Target, a heme-binding protein (possibly a single domain of it): MYPKILTLIVVSILLTNSRSVMSQNQPNFPDYGNPIRLEVAKKIILKAEAEAKKNGWKMVISIVDSGGNLVYLERIDGTQFGSIDISQGKAKCAVNFRRPTKAMEDSVVAGGMGLRLIGLPGVYPLEGGELILLDGKIIGAIGVSGGTSAQDGQVARAGLEGLKD

Starting design, an 85-residue minibinder: MDEFEKLIDEAEEAVKNGSGLSESEIRSLMTKIVAYLKRSARELAANGFSDPEKVERLRRDYLRVLDEFKDNPDVEDLFYALLNQ

In silico complex, binder last:
């Protein structure tokens, strides 16, 4: 009886240690969580749309889940078609690198090793991609394009208020 | 004047005037600018970013492109679309 219990305890300890080693990512980047539900994505887009309309900005607003898969996309009438792919690219980039795309913009502006981000596939080092967090975990991201990068970021952050509703 | 500086000057004038160049010509100019920036970044990465003069040159060239097109969302979208190809 005791040898079998000791074996289970040792196996549990080894599995815990293996998980600890496998999860040695940077502490300031949130872990991936469950994919955002469509109902929540729609609330976020409505808030982002309201901010864009309040300012008279024409934009594409997209939501991806925690795997980077498209959940919902809205093109405000009159927005240039080129913003459709860029909006999605910003959202996917934010999820894939677990940070706002503005953080990547800041890295490139600072120079040095940050310049390695230039031309990497799937990297969009410009403001407009923001993480959607629930209980500290990434459930998705919002991506906005069509204005200046600062305007895109403002609309994206306004959309995040829809999560609180 | 080197080729990059000629390209960026031509693109600056085209965007500021808004005339004389077709969408096809603007795309051609941006394609060449992006190709230069991507090539420079890959060469520096291959050498571990060990040449500080070239590192700073790439930073300035990149920021010049951003500054010139920051108020033109169409051109900015094109630039990042090309960077990601």
């Amino acid at each position: 009886m005791y040898p079998k219990i000791l074996t289970l305890i040792v196996v549990s300890i080894l599995l815990t240690n293996s998980r600890s080693v496998m999860s040695q990512n940077q502490p300031n980047f949130p872990d991936y969580g469950n994919p955002i539900r469509l109902e929540v994505a729609k609330k976020i887009i409505l808030k982002a749309e309201a901010e864009a309309k309040k300012n008279g900005w024409k934009m594409v607003i997209s939501i991806v889940d925690s795997g980077g898969n498209l959940v919902y996309l809205e093109r405000i009438d009159g927005t240039q078609f080129g913003s459709i792919d860029i909006s999605q690219g910003k959202a996917k980039c934010a999820v894939n690198f677990r940070r706002p795309t503005k953080a990547m913009e800041d890295s490139v502006v600072a120079g040095g090793m940050g310049l390695r981000l230039i031309g990497l596939p799937g990297v969009y080092p410009l403001e407009g991609g923001e993480l959607i967090l629930l209980d500290g975990k990434i459930i998705g991201a919002i991506g906005v394009s069509g204005g200046t990068s600062a305007q895109d970021g403002q609309v994206a952050r306004a959309g995040l208020e829809g999560l609180k509703d | 004047m080197d080729e990059f500086e000629k390209l960026i000057d031509e693109a600056e004038e085209a965007v500021k005037n808004g005339s004389g160049l077709s969408e096809s010509e603007i795309r051609s100019l941006m394609t060449k600018i992006v190709a230069y920036l991507k090539r420079s970044a890959r060469e520096l990465a291959a050498n571990g970013f060990s040449d500080p003069e070239k590192v700073e040159r790439l930073r300035r060239d990149y920021l010049r492109v951003l500054d010139e097109f920051k108020d033109n969302p169409d051109v900015e979208d094109l630039f990042y679309a090309l960077l990601n190809q």

The site has a greasy side, formed by the target's Val108, Val109, Met113, Leu115 and Ile118, which the binder covers with helix 3, part of helix 2 and a loop. Binder helix 4 lies across a more polar side, around the target's Gln80, Ser83, Ser145, Ser149 and Asp152, and reaches the target loop running from Gly122 to Leu126. All structures and changes in binding here are computed predictions, not experimental observations. Each variant is built on and compared with the reference, the best design so far, which is initially the starting design.

Changing the binder's proline 73 to glycine and asparagine 84 to glutamine makes predicted affinity fall sharply. In the reference, these helix 4 residues hold separate target loops: Pro73 rests against Gly146 and Gly147, while Asn84 hydrogen bonds to the backbone of Gly122 and Val123. The variant has no reliable placement. Glycine may loosen the helix, and the longer amide may overshoot its partners.

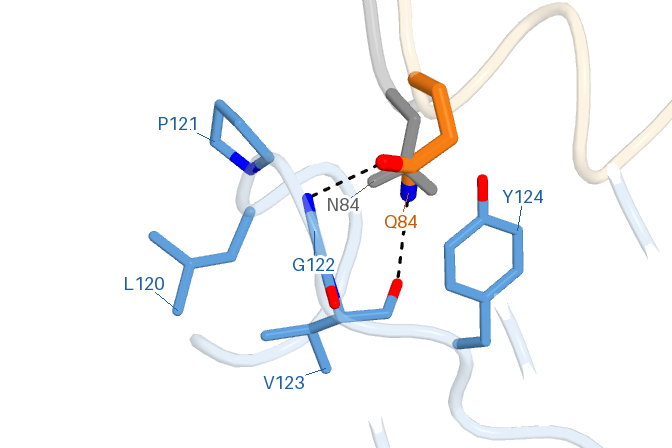
Asparagine 84 to glutamine near target Gly122, Val123 and Tyr124, with the old side chain gray, the new one orange and target residues blue. These views use one predicted model apiece and draw its polar contacts as dashes; the discussion ignores those that don't recur across predictions.

With tyrosine 62 to asparagine and aspartate 74 to glutamine, predicted affinity again falls far. The binder's Tyr62, on helix 3, lies against the target's Val108 and Ile118, and its Asp74, on helix 4, hydrogen bonds to the target's Gln80. The model cannot settle on a pose. A small polar amide is probably a poor cover for those aliphatic side chains.

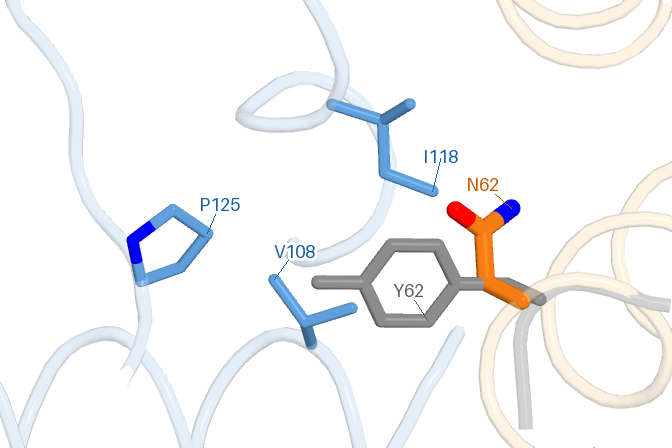
Tyrosine 62 to asparagine, laid onto the reference pose, with target Val108, Ile118 and Pro125.

Aspartate 74 to serine, paired with leucine 83 to phenylalanine, brings a large fall in predicted affinity. Serine may be too short to reach the target's Gln80. The binder's Leu83, on helix 4, only grazes the target's Ile118 and Gly119, but with the docking uncertain, it is unclear whether a ring fits there.

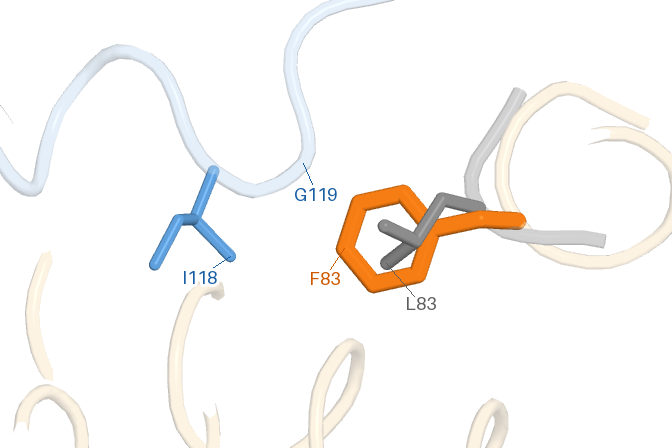
Leucine 83 to phenylalanine beside target Ile118 and Gly119.

For valine 55 to leucine with aspartate 74 to glutamine, predicted affinity falls steeply. The binder's Val55 sits on helix 3 at the rim, brushing the target's Gly112 and Leu115. No trustworthy complex emerges. Glutamine can still hydrogen bond, so if position 74 is responsible, length or charge may be what matters.

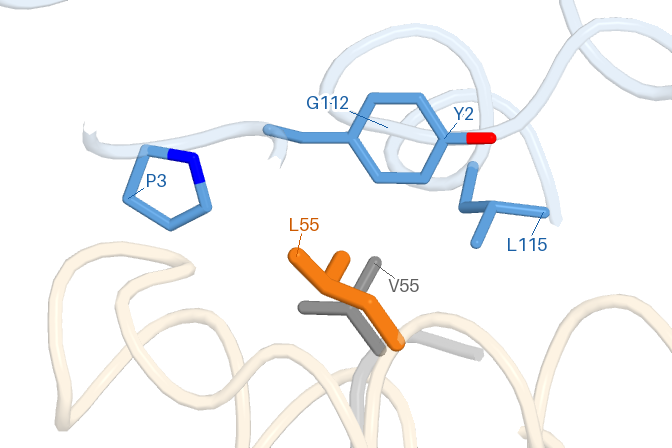
Valine 55 to leucine with target Gly112 and Leu115, plus Tyr2 and Pro3.

Tyrosine 62 to phenylalanine and aspartate 74 to asparagine together send predicted affinity far down. The binder adopts a different pose, in which Phe62 meets the target's Leu115, Arg116 and Gly119 instead of Val108 and Ile118. The binder's Asn74 has no lasting partner, and the hydrogen bond to target Gln80 is gone. Removing just a hydroxyl and a charge appears enough to unsettle the arrangement.

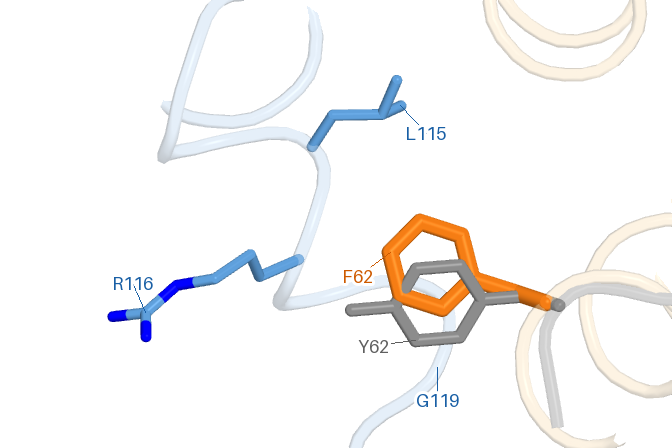
Tyrosine 62 to phenylalanine, the old binder laid onto the new pose, with target Leu115, Arg116 and Gly119.

Predicted affinity falls heavily with arginine 59 to valine and tyrosine 62 to lysine. The binder's Arg59, on helix 3, hydrogen bonds to the backbone of target Val109 and leans on Gly111 and Leu115. Valine cannot offer that bond, and lysine would bring charge to a greasy patch, either of which could explain why no dependable pose is found.

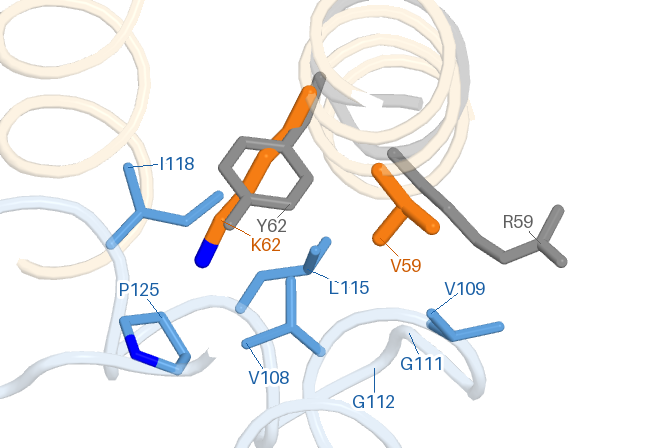
Arginine 59 to valine and tyrosine 62 to lysine, laid onto the reference pose, with target Val108, Val109, Leu115 and Ile118.

Combining tyrosine 62 to asparagine with leucine 83 to phenylalanine causes a steep fall in predicted affinity. Both original side chains border the target's Ile118, and the variant's position is unresolved. The added ring on helix 4 does not seem to compensate for the one removed from helix 3.

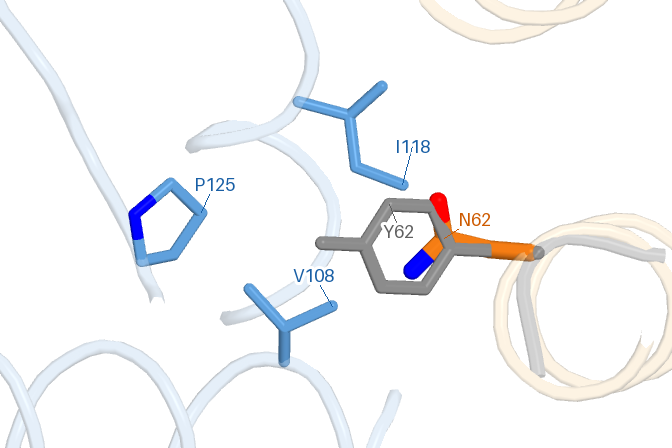
Tyrosine 62 to asparagine, laid onto the reference pose, beside target Val108 and Ile118.

When tyrosine 62 goes to tryptophan and proline 73 to asparagine, predicted affinity falls a long way. The model offers no firm docking. Tryptophan may be too bulky for the space by the target's Val108 and Ile118, while asparagine lacks the compact ring that lay against target Gly146 and Gly147.

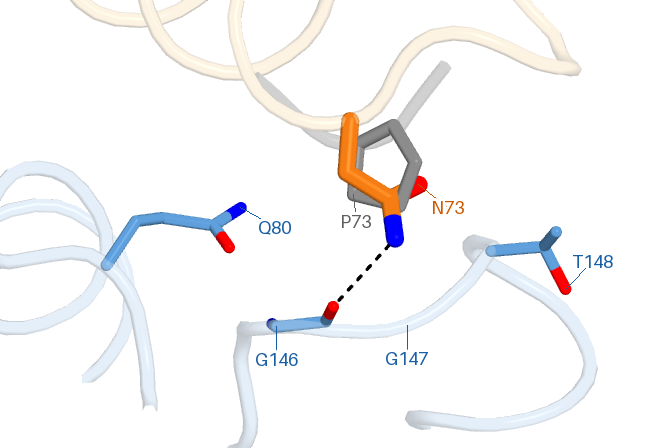
Proline 73 to asparagine near target Gln80, Gly146, Gly147 and Thr148.

Valine 55 to isoleucine plus aspartate 71 to alanine gives a large fall in predicted affinity. The binder's Val55 is peripheral, and its Asp71, in the loop before helix 4, has no persistent target partner. The contacts explain neither the fall nor the absence of a credible pose.

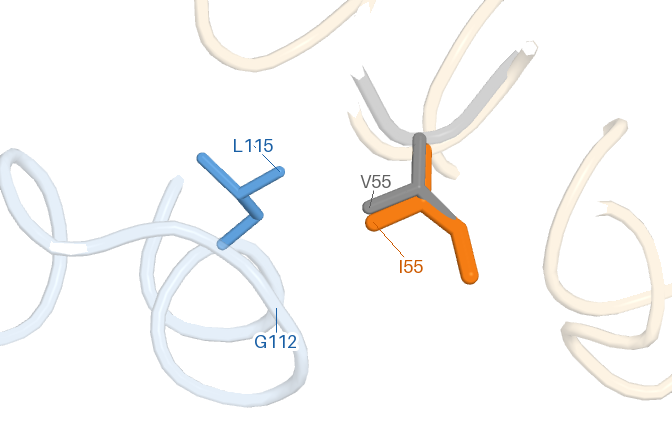
Valine 55 to isoleucine, laid onto the reference pose, with target Gly112 and Leu115.

With leucine 58 to tyrosine and arginine 59 to alanine, predicted affinity falls sharply. The binder's Leu58, on helix 3, nestles against the target's Leu115 and Ile118. The variant cannot be placed with confidence: tyrosine may crowd that spot, and alanine gives up the hydrogen bond to the backbone of target Val109.

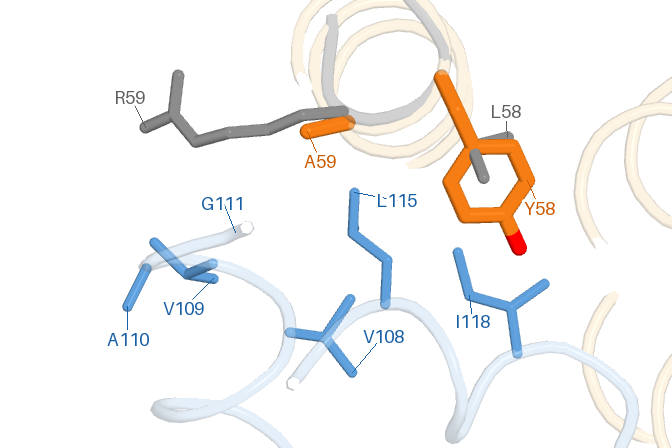
Leucine 58 to tyrosine and arginine 59 to alanine, laid onto the reference pose, with target Val109, Leu115 and Ile118.

Phenylalanine 49 to leucine, together with arginine 59 to tryptophan, leaves predicted affinity far lower. From its loop, the binder's Phe49 spans the target's Met113, Leu115 and Arg116, and leucine would probably cover less. Tryptophan has a hydrogen bond donor, but its large ring may not suit the turn after target Val109. The pose remains undetermined.

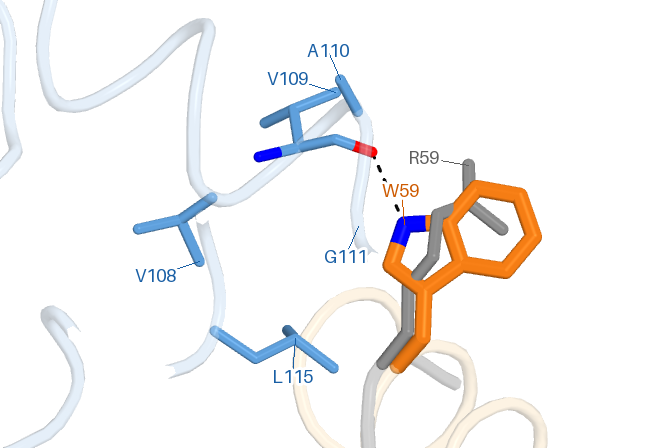
Arginine 59 to tryptophan beside target Val109, Gly111 and Leu115.

Predicted affinity falls steeply for alanine 41 to leucine with phenylalanine 49 to leucine. The binder's Ala41, on helix 2, already touches the target's Ile118, so a larger side chain could push the surfaces apart, while position 49 again loses its ring. No convincing complex is available to check either idea.

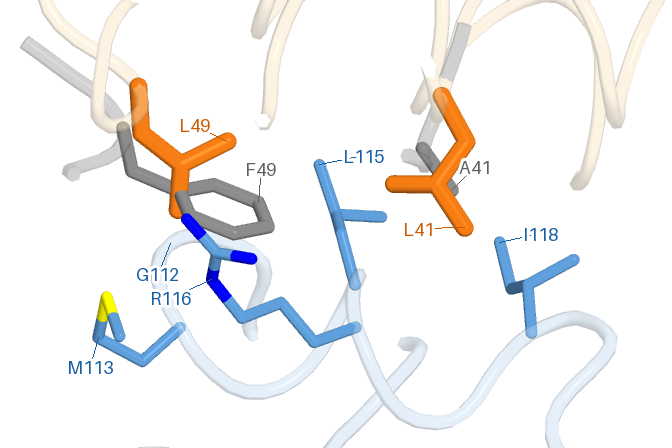
Alanine 41 to leucine and phenylalanine 49 to leucine with target Met113, Leu115, Arg116 and Ile118.

Arginine 59 to alanine and tyrosine 62 to phenylalanine produce a major fall in predicted affinity. Binder helix 3 keeps a ring that could face the target's Val108 and Ile118, but loses both a hydroxyl and its hydrogen bond to target Val109. The ring alone appears insufficient, as the docking is ill defined.

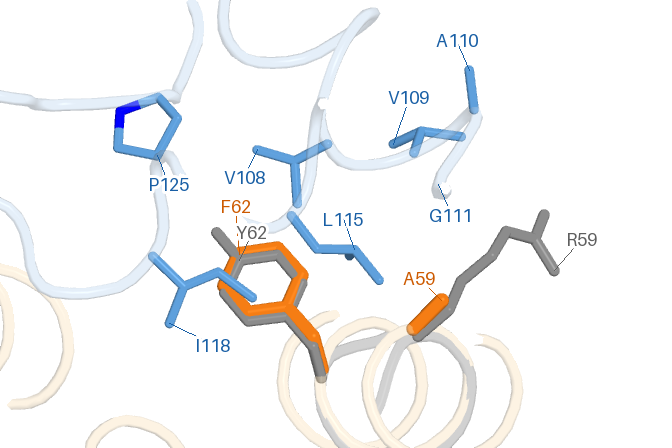
Arginine 59 to alanine and tyrosine 62 to phenylalanine, laid onto the reference pose, with target Val108, Val109 and Ile118.

Under tyrosine 62 to phenylalanine and leucine 82 to isoleucine, predicted affinity falls far. The binder's Leu82, on helix 4, makes no regular target contact, so suspicion turns to the tyrosine hydroxyl. Yet that hydroxyl has no identified target partner, and isoleucine could disturb the helix. The contacts leave the loss of a clear pose unexplained.

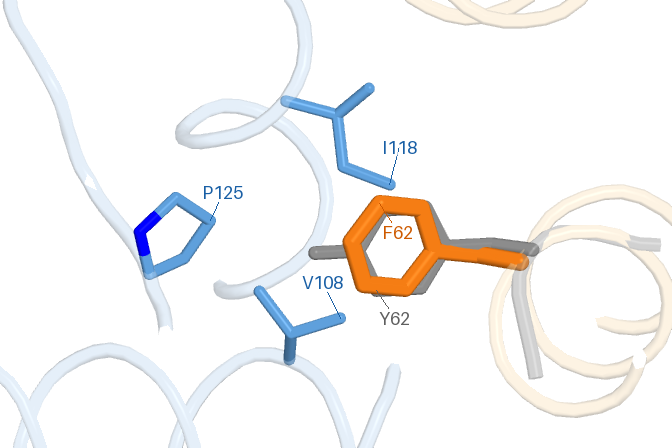
Tyrosine 62 to phenylalanine with target Val108, Ile118 and Pro125.

Phenylalanine 49 to tyrosine with aspartate 77 to serine makes predicted affinity fall heavily. The binder's Asp77, on helix 4, hydrogen bonds to the target's Gln80, Ser83 and Ser145, and to the Ser83 backbone. Serine is unlikely to sustain that network, although the new hydroxyl near target Met113 and Leu115 may also contribute. The model finds no secure placement.

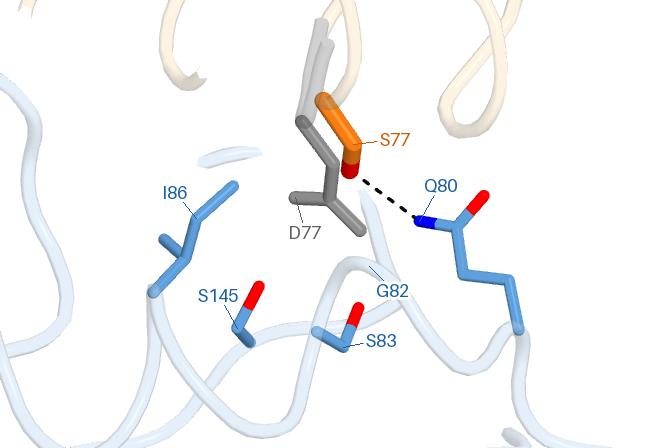
Aspartate 77 to serine among target Gln80, Ser83, Ile86 and Ser145.

With arginine 59 to histidine and alanine 81 to tyrosine, predicted affinity rises. The binder's His59 keeps the hydrogen bond to the backbone of target Val109 and the contacts with Gly111 and Leu115, and now also presses against Val109. A compact ring with a donor may fit here better than valine, alanine or tryptophan. On helix 4, Tyr81 skims the target's Asp85 and Ile86, where alanine brushed only Ile86. The binder's Pro73 backbone also gains a hydrogen bond to target Gln80. Neither substitution can be credited alone, and both carry forward as the new reference.

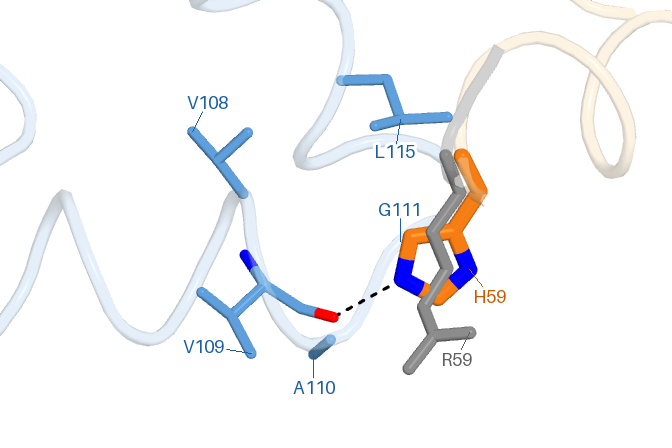
Arginine 59 to histidine beside target Val109, Gly111 and Leu115.

Adding leucine 66 to tyrosine and glutamate 76 to arginine to this reference makes predicted affinity rise. On binder helix 3, Leu66 hardly reached the target's Val109, whereas Tyr66 lies against Val109 and Glu105 and hydrogen bonds to the latter. On helix 4, Glu76 sat near the like-charged target Asp152, and Arg76 forms a salt bridge with it. The arginine retains the contact with target Leu126 and the hydrogen bond to Ser149, adding bonds to Ser145 and the Gly147 backbone. The binder's Tyr81 also settles against target Asp85. These gains seem to outweigh the new proximity of Arg76 to the target's positive Lys90, though each substitution's share is unknown. Both are kept.

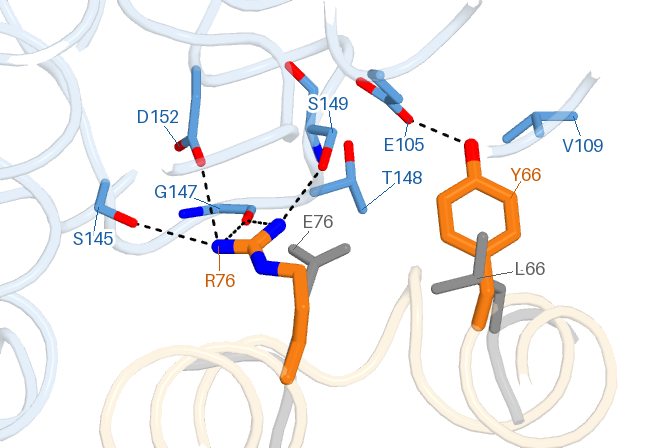
Leucine 66 to tyrosine and glutamate 76 to arginine with target Glu105, Val109, Ser145, Ser149 and Asp152.

This variant, carrying His59, Tyr66, Arg76 and Tyr81, is the best overall, with a confidently modelled interface and predicted affinity far above that of the start.

Final design: MDEFEKLIDEAEEAVKNGSGLSESEIRSLMTKIVAYLKRSARELAANGFSDPEKVERLHRDYLRVYDEFKDNPDVRDLFYYLLNQ

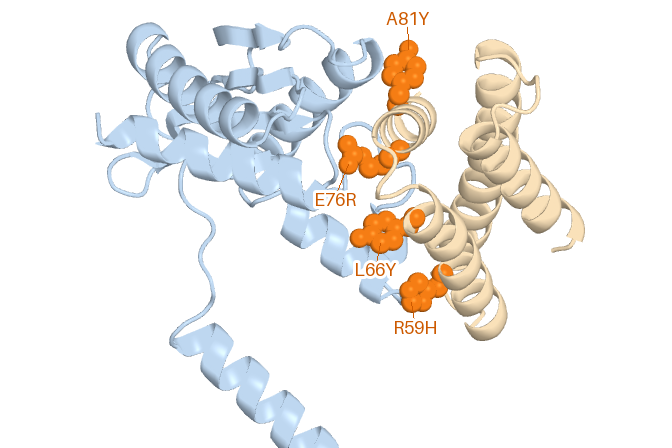
The whole final complex, with the target pale blue, the binder pale orange and side chains that differ from the start as orange spheres.

On the greasy side of this target, the predictions favor close-fitting binder residues: small Ala41, aromatic Phe49, aliphatic Leu58 and Leu63, and Tyr62. Position 59 suits a compact ring that hydrogen bonds to the backbone of target Val109, and position 66 a tyrosine that reaches target Glu105.

On the polar side, they favor Pro73 against the target's glycine loop, Asp74 facing target Gln80, arginine at 76 facing target Asp152, and Asp77 bonded to target Ser83 and Ser145. The binder's Tyr80 covers target Pro125 and Leu126, Tyr81 rests on target Asp85, and the short amide of Asn84 holds the backbone of target Gly122 and Val123.

The predictions argue against an acid at binder position 76, extra bulk at 41 or 58, and replacing Phe49, Tyr62, Pro73, Asp74 or Asp77, even with a close relative. Because every substitution comes paired with another, these are leads rather than verdicts on single positions.